A tyrosine on one helix, with hydrophobic side chains and acidic residues nearby, was the landmark of this site. The target was a carrier domain-containing protein from Paracoccaceae (possibly one domain of it), and the binder was a nanobody of 123 residues. Every structure and binding outcome here came from prediction, and none from experiment.

Target: MNVRPAVIAALDKTSGLLDRPSLASLALSGGDFDLSELDIDSLATYEIIMQLEDEFGIDLPPASIASTTTLCDLVDVVARAVQAKP

Starting nanobody: QVQLQESGGGLVQAGGSLRLSCAASERISDGGSVGWFRQAPGREREFLAQIRLIGGRTYYAESVKDRTTISRDNAKNTVYLEMNNLNADDTGIYFCAAEFLDWSKPNPAEVYWGQGTQVTVSS

Structure prediction before any mutation:
Amino acid sequence: MNVRPAVIAALDKTSGLLDRPSLASLALSGGDFDLSELDIDSLATYEIIMQLEDEFGIDLPPASIASTTTLCDLVDVVARAVQAKP
Amino acid sequence: QVQLQESGGGLVQAGGSLRLSCAASERISDGGSVGWFRQAPGREREFLAQIRLIGGRTYYAESVKDRTTISRDNAKNTVYLEMNNLNADDTGIYFCAAEFLDWSKPNPAEVYWGQGTQVTVSS
């Protein structure tokens, strides 16, 4: 299962990622960037996590994502959680 | 800077229950989470449970989920850990931690640990 499109959509919904040409180009071409380039504060961070949890029926405990800093980090964490579903 | 204090530890008989409190020095914002961890002598610190303050979603380690409950009070200044059916393997120092995730920052996680409270399970 390729979770990357859903991760990009969740980030875009909250941050307007796809309205930013250089970041949108990286996101849509399989590239990477530091999530700190987006204006996503703590509340928005948790809103994105909740959206992904609901969409895939997974748990993303805050402790398990504490080291997530880039788009690819987030994609990897979500992908691993989806793979771990029973 | 938030400060956390655990209480409710001590000696508990096997088969008994514990209820630990994690009191915060100030209100923890809805954008944070509070978790409970424990560490037995000679072992690594182990995740037990976590509650996300916005929405109240709870997370539990598989090893303890059938006998553990994490909860918070209405004022959001205190988080509790209840654990039933204790055994010797539950002996250790129990820590609470407040965690704030903010992807706008280069180091997105800020974690504030309590000092810990000892729980000893006797047979």

Numbering ran sequentially along each chain, with no antibody scheme. Every mutation was in the nanobody, and each variant was built on and compared with the baseline, the best design up to that point.

## Variant 1

Tyr59→Glu replaced a CDR2 ring that hydrogen-bonded to the target's Glu53 and lay against its Asp59, Leu60, Pro61 and Pro62. The predicted grip on the target loosened sharply, and no reliable pose emerged. Glutamate probably gave up the ring's packing while bringing negative charge to an acidic patch.

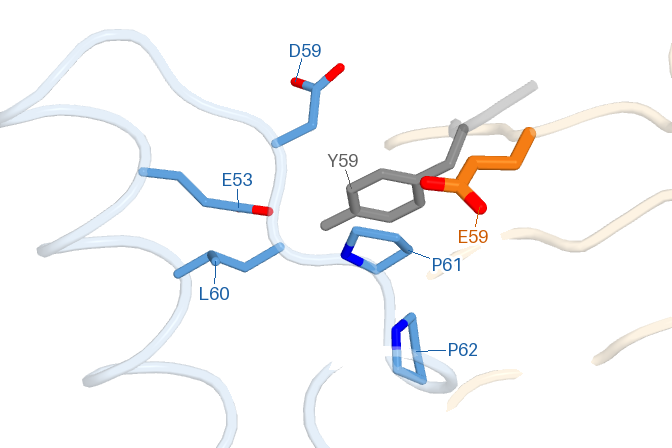
Tyr59→Glu near the target's Glu53, Asp59 and Pro62, with the old side chain gray, the new one orange and target residues blue. Dashes in these pictures mark polar contacts in a single prediction; the text counts only contacts that most of the models share.

## Variant 2

Glu99→Pro/Leu101→Pro/Asp102→Thr/Ala109→Asp altered CDR3. Glu99 and Leu101 had made backbone hydrogen bonds to the target's Tyr46 and Ser42, respectively, and both touched its Pro62. Asp102 had met the target's Asp41 and Ser42, and Ala109 its Ala66. Predicted affinity was much lower, with no dependable pose. Two prolines, rigid and lacking an amide hydrogen, may have distorted the loop, though no mutation could be blamed individually.

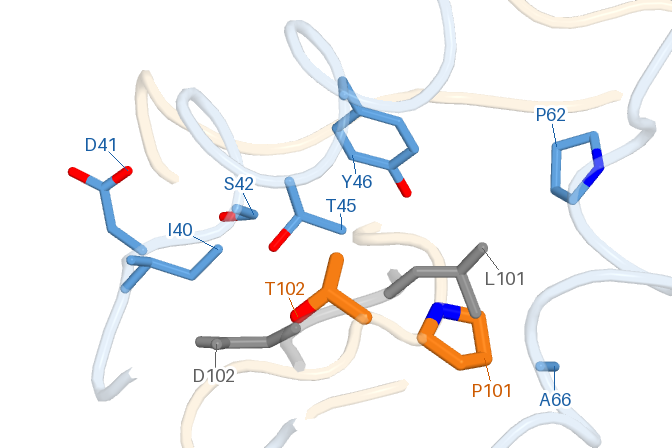
Leu101→Pro and Asp102→Thr near the target's Asp41, Ser42 and Tyr46.

## Variant 3

Gln50→Ala/Trp103→Asn/Pro108→Arg spanned CDR2 and CDR3. Gln50 had contacted the target's Pro62 and Ala63, and Pro108 its Thr69. Trp103 had sat in a target pocket lined by Leu35, Ile40, Thr45, Ile48, Ile49 and Leu74. Against the baseline, the computed outcome was negative for binding, and the pose was uncertain. A small polar asparagine in a greasy pocket was a plausible cause, but it was not tested alone.

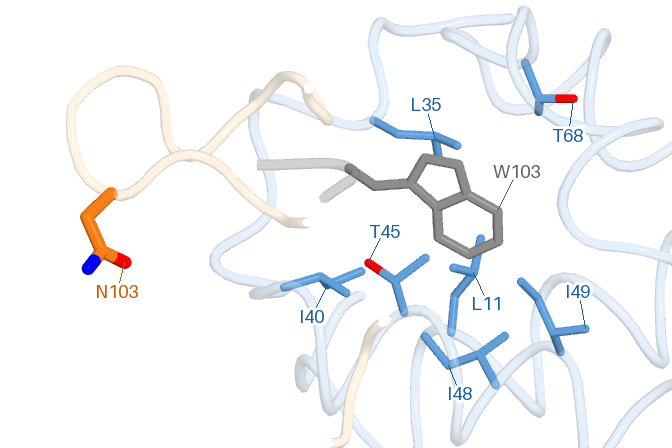
Trp103→Asn, laid onto the earlier design's pose, among the target's Leu35, Ile40, Thr45 and Ile49.

## Variant 4

Glu99→Leu changed a CDR3 residue that touched the target's Pro62 and hydrogen-bonded to its Tyr46 and the backbone of its Ala63. The modelled interaction was strengthened, and this variant became the baseline.

Leu99 lost those hydrogen bonds but rested on the target's Pro62 and Ala66. The nanobody's Gln50 also gained packing on target Ala63, and its Ile54 on target Tyr46. This nonpolar patch probably suited leucine better than a carboxylate, which is costly to remove from water.

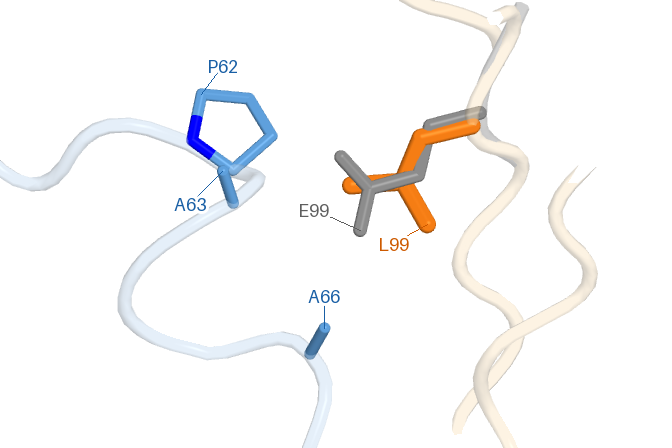
Glu99→Leu beside the target's Pro62, Ala63 and Ala66.

## Variant 5

Gly31→Ala/Arg52→Ala/Tyr59→Phe/Ser104→His reached all three CDRs. Gly31 and Ser104 had made backbone hydrogen bonds to the target's Ser42 and Ile40, respectively. Arg52 had lain on the target's Tyr46 and Met50 and formed a salt bridge with its Glu53, which Tyr59 also hydrogen-bonded. The computed grip weakened greatly, leaving no trustworthy pose. Removing two polar links to target Glu53 together may have contributed.

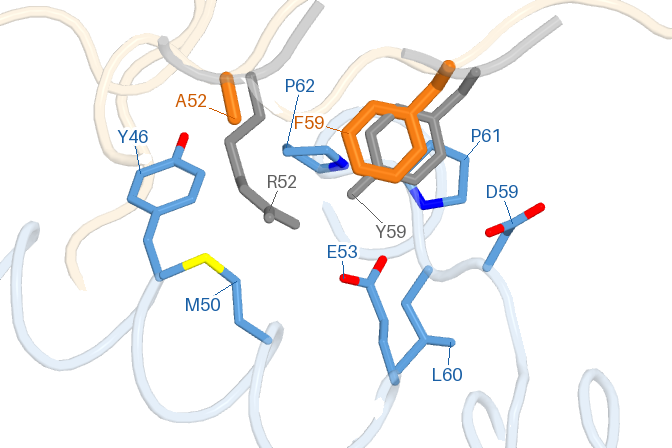
Tyr59→Phe and Arg52→Ala around the target's Tyr46, Met50 and Glu53.

## Variant 6

Arg57→Asp/Phe100→Leu/Asp102→Glu/Lys105→Arg included a charge reversal in CDR2, where Arg57 had formed salt bridges with the target's Glu53 and Asp59. Asp102 had touched the target's Asp41 and Ser42, while Phe100 and Lys105 only grazed its Tyr46 and Ser36, respectively. Expected affinity fell steeply, and the complex could not be placed reliably. Repulsion between the new Asp57 and the target's acids was the likeliest of several possible causes.

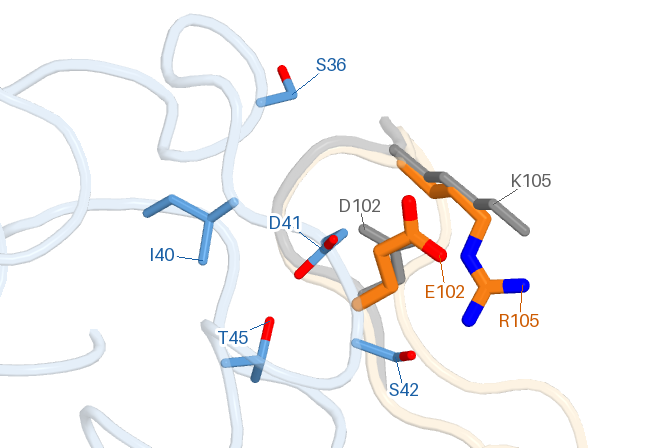
Asp102→Glu and Lys105→Arg near the target's Ser36, Asp41 and Ser42.

## Variant 7

Arg52→Asp/Leu99→Glu/Ala109→Leu/Val111→Thr replaced the arginine paired with target Glu53 and restored the original residue 99. Leu99 had touched the target's Pro62 and Ala66, Ala109 its Ala66, and Val111 nothing consistently. The computed outcome was strongly negative for binding.

Asp52 still touched target Tyr46 but sat near the like charge of target Glu53. Glu99 lost the leucine's packing, while Leu109 stayed on target Ala66. The nanobody's Ser33 and Gln50 lost contacts with the target's Pro62 and Ala63, respectively. Undoing Glu99→Leu probably cost something, but the four effects could not be separated.

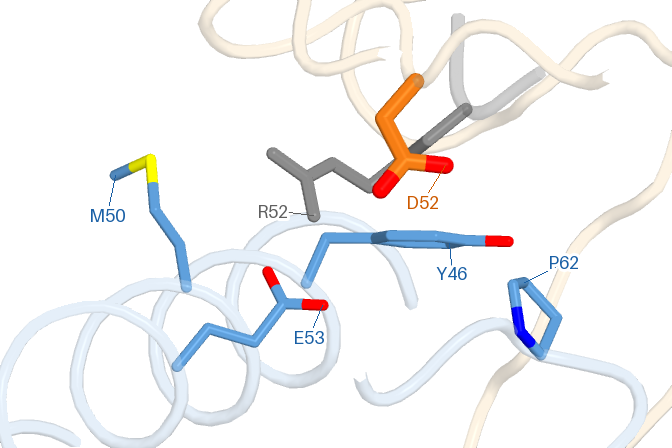
Arg52→Asp near the target's Tyr46, Met50 and Glu53.

## Variant 8

Gly32→Ala/Arg52→Asp/Ile54→Leu changed CDR1 and CDR2 around the target's Tyr46. Gly32 had only brushed that ring, whereas Arg52 and Ile54 lay on it and on target Met50, with Arg52 also bridging to target Glu53. The predicted interaction was strengthened, and all three mutations entered the baseline.

Leu54 spread across the target's Leu43, Tyr46, Glu47 and Met50. Ala32 remained marginal, but the nanobody's Ser33 moved from target Pro62 to pack against and hydrogen-bond with target Tyr46. Asp52 touched both of these target residues, still close to the acidic Glu53. A better fit around the tyrosine may have outweighed the lost salt bridge, so Asp52 alone was unlikely to explain variant 7.

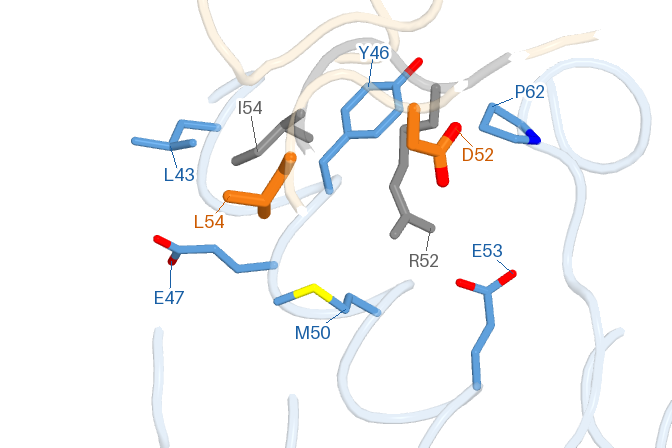
Ile54→Leu and Arg52→Asp against the target's Leu43, Tyr46, Met50 and Glu53.

## Variant 9

Ser33→Arg/Leu54→Ile/Leu101→Met/Asp102→Ser changed three residues touching the target's Tyr46, plus Asp102 beside its Asp41 and Ser42. The modelled grip slackened severely, and no convincing pose was found. Arginine may have been too large for the serine's place, and Leu54→Ile may have given back the broader packing, but neither was isolated.

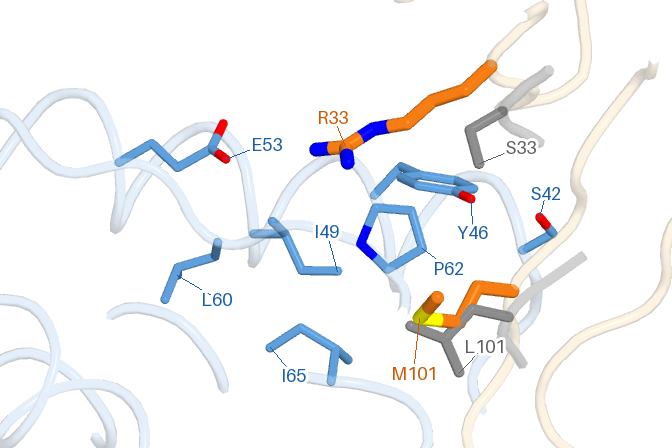
Leu101→Met and Ser33→Arg near the target's Tyr46, Pro62 and Ile65.

## Variant 10

Trp103→Leu shrank the CDR3 side chain in the target pocket around Leu35, Ile40, Ile49 and Leu74. Predicted affinity was essentially unchanged, and the baseline stayed. Leu103 touched the target's Leu35, Thr45 and Ile65 and kept a backbone hydrogen bond to its Thr45, while the nanobody's Ser104 gained packing on target Ile40. The pocket apparently accepted a smaller hydrophobic residue.

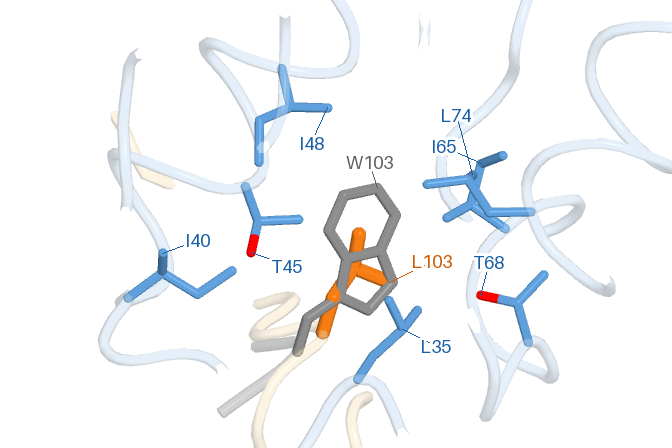
Trp103→Leu among the target's Leu35, Ile40, Thr45, Ile65 and Leu74.

## Variant 11

Ser33→Val replaced the CDR1 residue that lay against the target's Tyr46 and hydrogen-bonded to it through both backbone and side chain. Relative to the baseline, the computed result was heavily negative for binding, with no secure pose. Valine lacks the hydroxyl and adds a branch, so lost hydrogen bonding, crowding or both probably accounted for the drop.

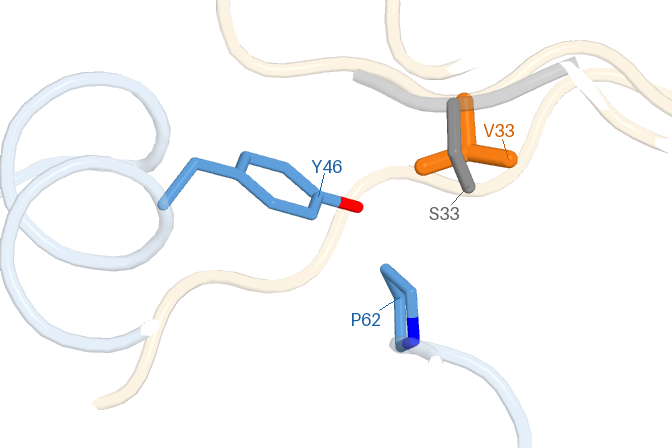
Ser33→Val beside the target's Tyr46 and Pro62.

## Variant 12

Ala109→Leu enlarged a CDR3 residue resting on the target's Ala66. The modelled interaction was preserved at about the baseline level, and the mutation was not adopted. Leu109 touched the same alanine, while the nanobody's Leu99 lost contact with target Pro62. The extra bulk seemed to find no new partner.

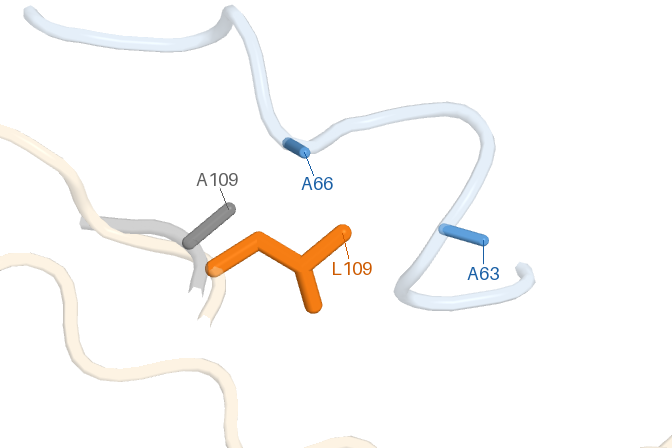
Ala109→Leu near the target's Ala63 and Ala66.

## Variant 13

Asp52→Pro removed the CDR2 carboxylate that touched the target's Tyr46 and Pro62 and lay near its Glu53. The predicted grip loosened. Pro52 kept only the tyrosine contact. Despite some gains elsewhere, the nanobody lost the hydrogen bond from Gly31 to target Ser42 and the salt bridge from Arg57 to target Glu53. Proline may have shifted the loops enough to outweigh any relief from repulsion.

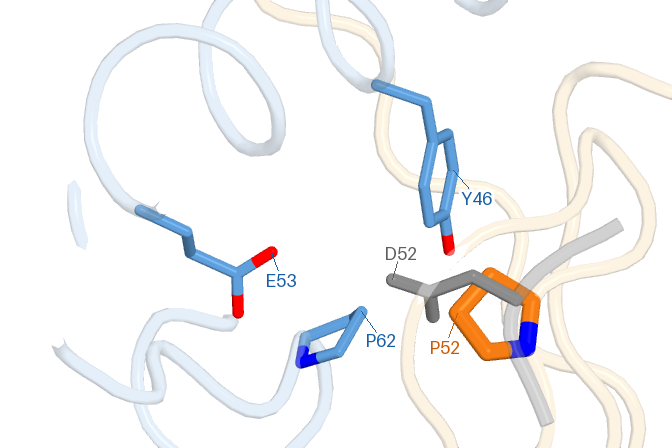
Asp52→Pro near the target's Tyr46, Glu53 and Pro62.

## Variant 14

Leu101→Ser changed a CDR3 residue nestled among the target's Thr45, Tyr46, Pro62, Ile65 and Ala66. Computed affinity was far lower, and the pose became unreliable. A short polar serine probably left this largely hydrophobic hollow unfilled.

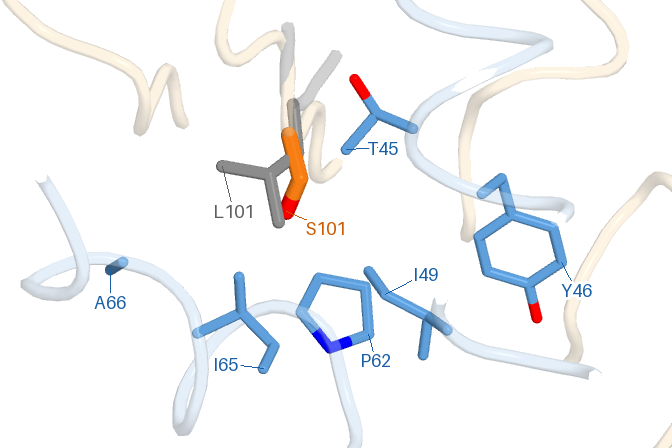
Leu101→Ser among the target's Thr45, Tyr46, Pro62 and Ile65.

## Variant 15

Gln50→Ile/Trp103→Leu/Pro106→Lys/Ala109→Leu altered CDR2 and CDR3. Gln50 had by then only skimmed the target's Pro61, Pro62 and Ala63, and Pro106 its Ser36 and Thr69. Trp103 had filled the pocket by target Leu35, and Ala109 had touched target Ala66. The computed outcome was positive for binding, and this became the baseline.

Ile50 settled on target Pro62, and Leu103 touched the target's Leu35, Thr45, Ile65 and Thr68. Lys106 stayed peripheral, and the nanobody's Pro108 joined Leu109 on target Ala66. Since both leucine mutations had been neutral alone, the nonpolar Ile50 contact was an attractive explanation, though Lys106 or the combination could have been responsible.

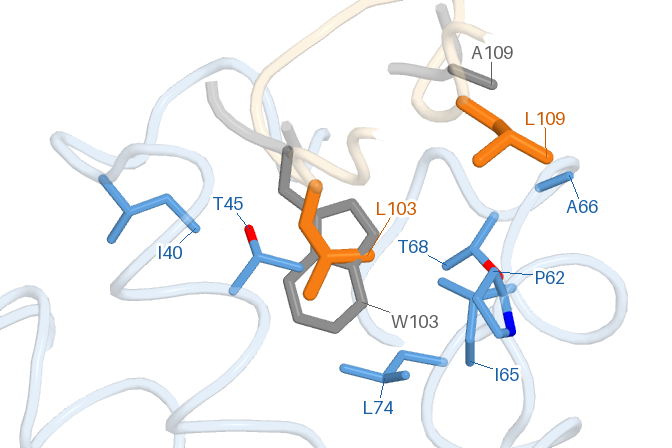
Trp103→Leu and Ala109→Leu near the target's Thr45, Ile65, Ala66 and Thr68.

## Variant 16

Gly31→Leu/Arg57→Phe/Asp102→Glu touched each CDR. Gly31 had hydrogen-bonded through its backbone to target Ser42, Arg57 had formed salt bridges with the target's Glu53, Asp54 and Asp59, and Asp102 had met its Asp41 and Ser42. The predicted interaction was badly undermined, with no credible pose. Losing the arginine's charge was a likely contributor, though crowding at position 31 or the longer Glu102 could also have mattered.

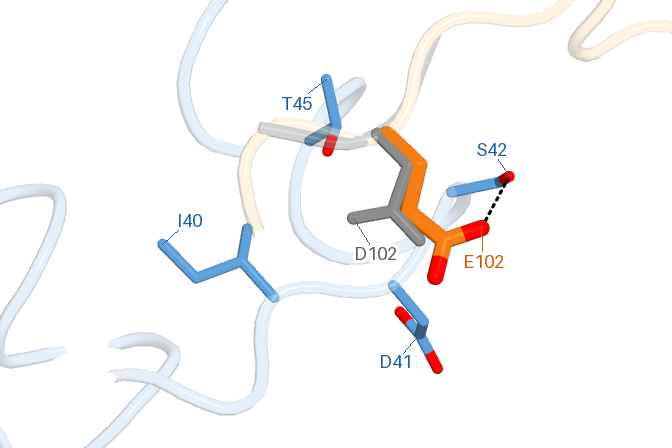
Asp102→Glu near the target's Ile40, Asp41 and Ser42.

## The final design and what the target favored

Variant 15 was the best overall, with a confidently modelled interface and far better predicted binding than the start. It carried Gly32→Ala/Gln50→Ile/Arg52→Asp/Ile54→Leu/Glu99→Leu/Trp103→Leu/Pro106→Lys/Ala109→Leu.

Final nanobody: QVQLQESGGGLVQAGGSLRLSCAASERISDGASVGWFRQAPGREREFLAIIDLLGGRTYYAESVKDRTTISRDNAKNTVYLEMNNLNADDTGIYFCAALFLDLSKKNPLEVYWGQGTQVTVSS

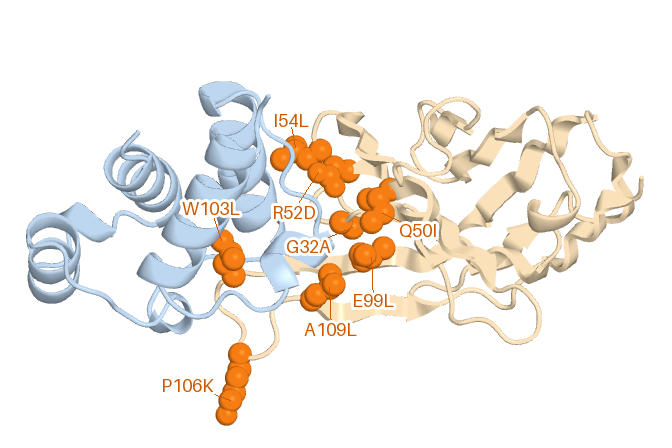
The final complex, with the target pale blue, the nanobody pale orange and side chains that differ from the start as orange spheres.

The predictions favored a nanobody that enclosed the target's Tyr46, with a small hydrogen-bonding serine at position 33 and leucines at 54 and 101. They favored nonpolar residues at nanobody positions 99 and, less certainly, 50, toward the target's Pro62 and Ala66. Tryptophan and leucine served about equally at position 103, as did alanine and leucine at 109.

The target's acidic Glu53, Asp54 and Asp59 were best met by the nanobody's Tyr59 and Arg57, although the arginine was only ever changed alongside other residues. The same caveat applied to keeping the nanobody's Gly31 and Asp102. Its Asp52 was tolerated despite the neighboring like charge.

The clearest things to avoid in the nanobody, by prediction, were glutamate at 59, valine at 33, serine at 101 and proline at 52. Combined mutations also cast suspicion on a polar residue at 103 and on prolines at 99 and 101.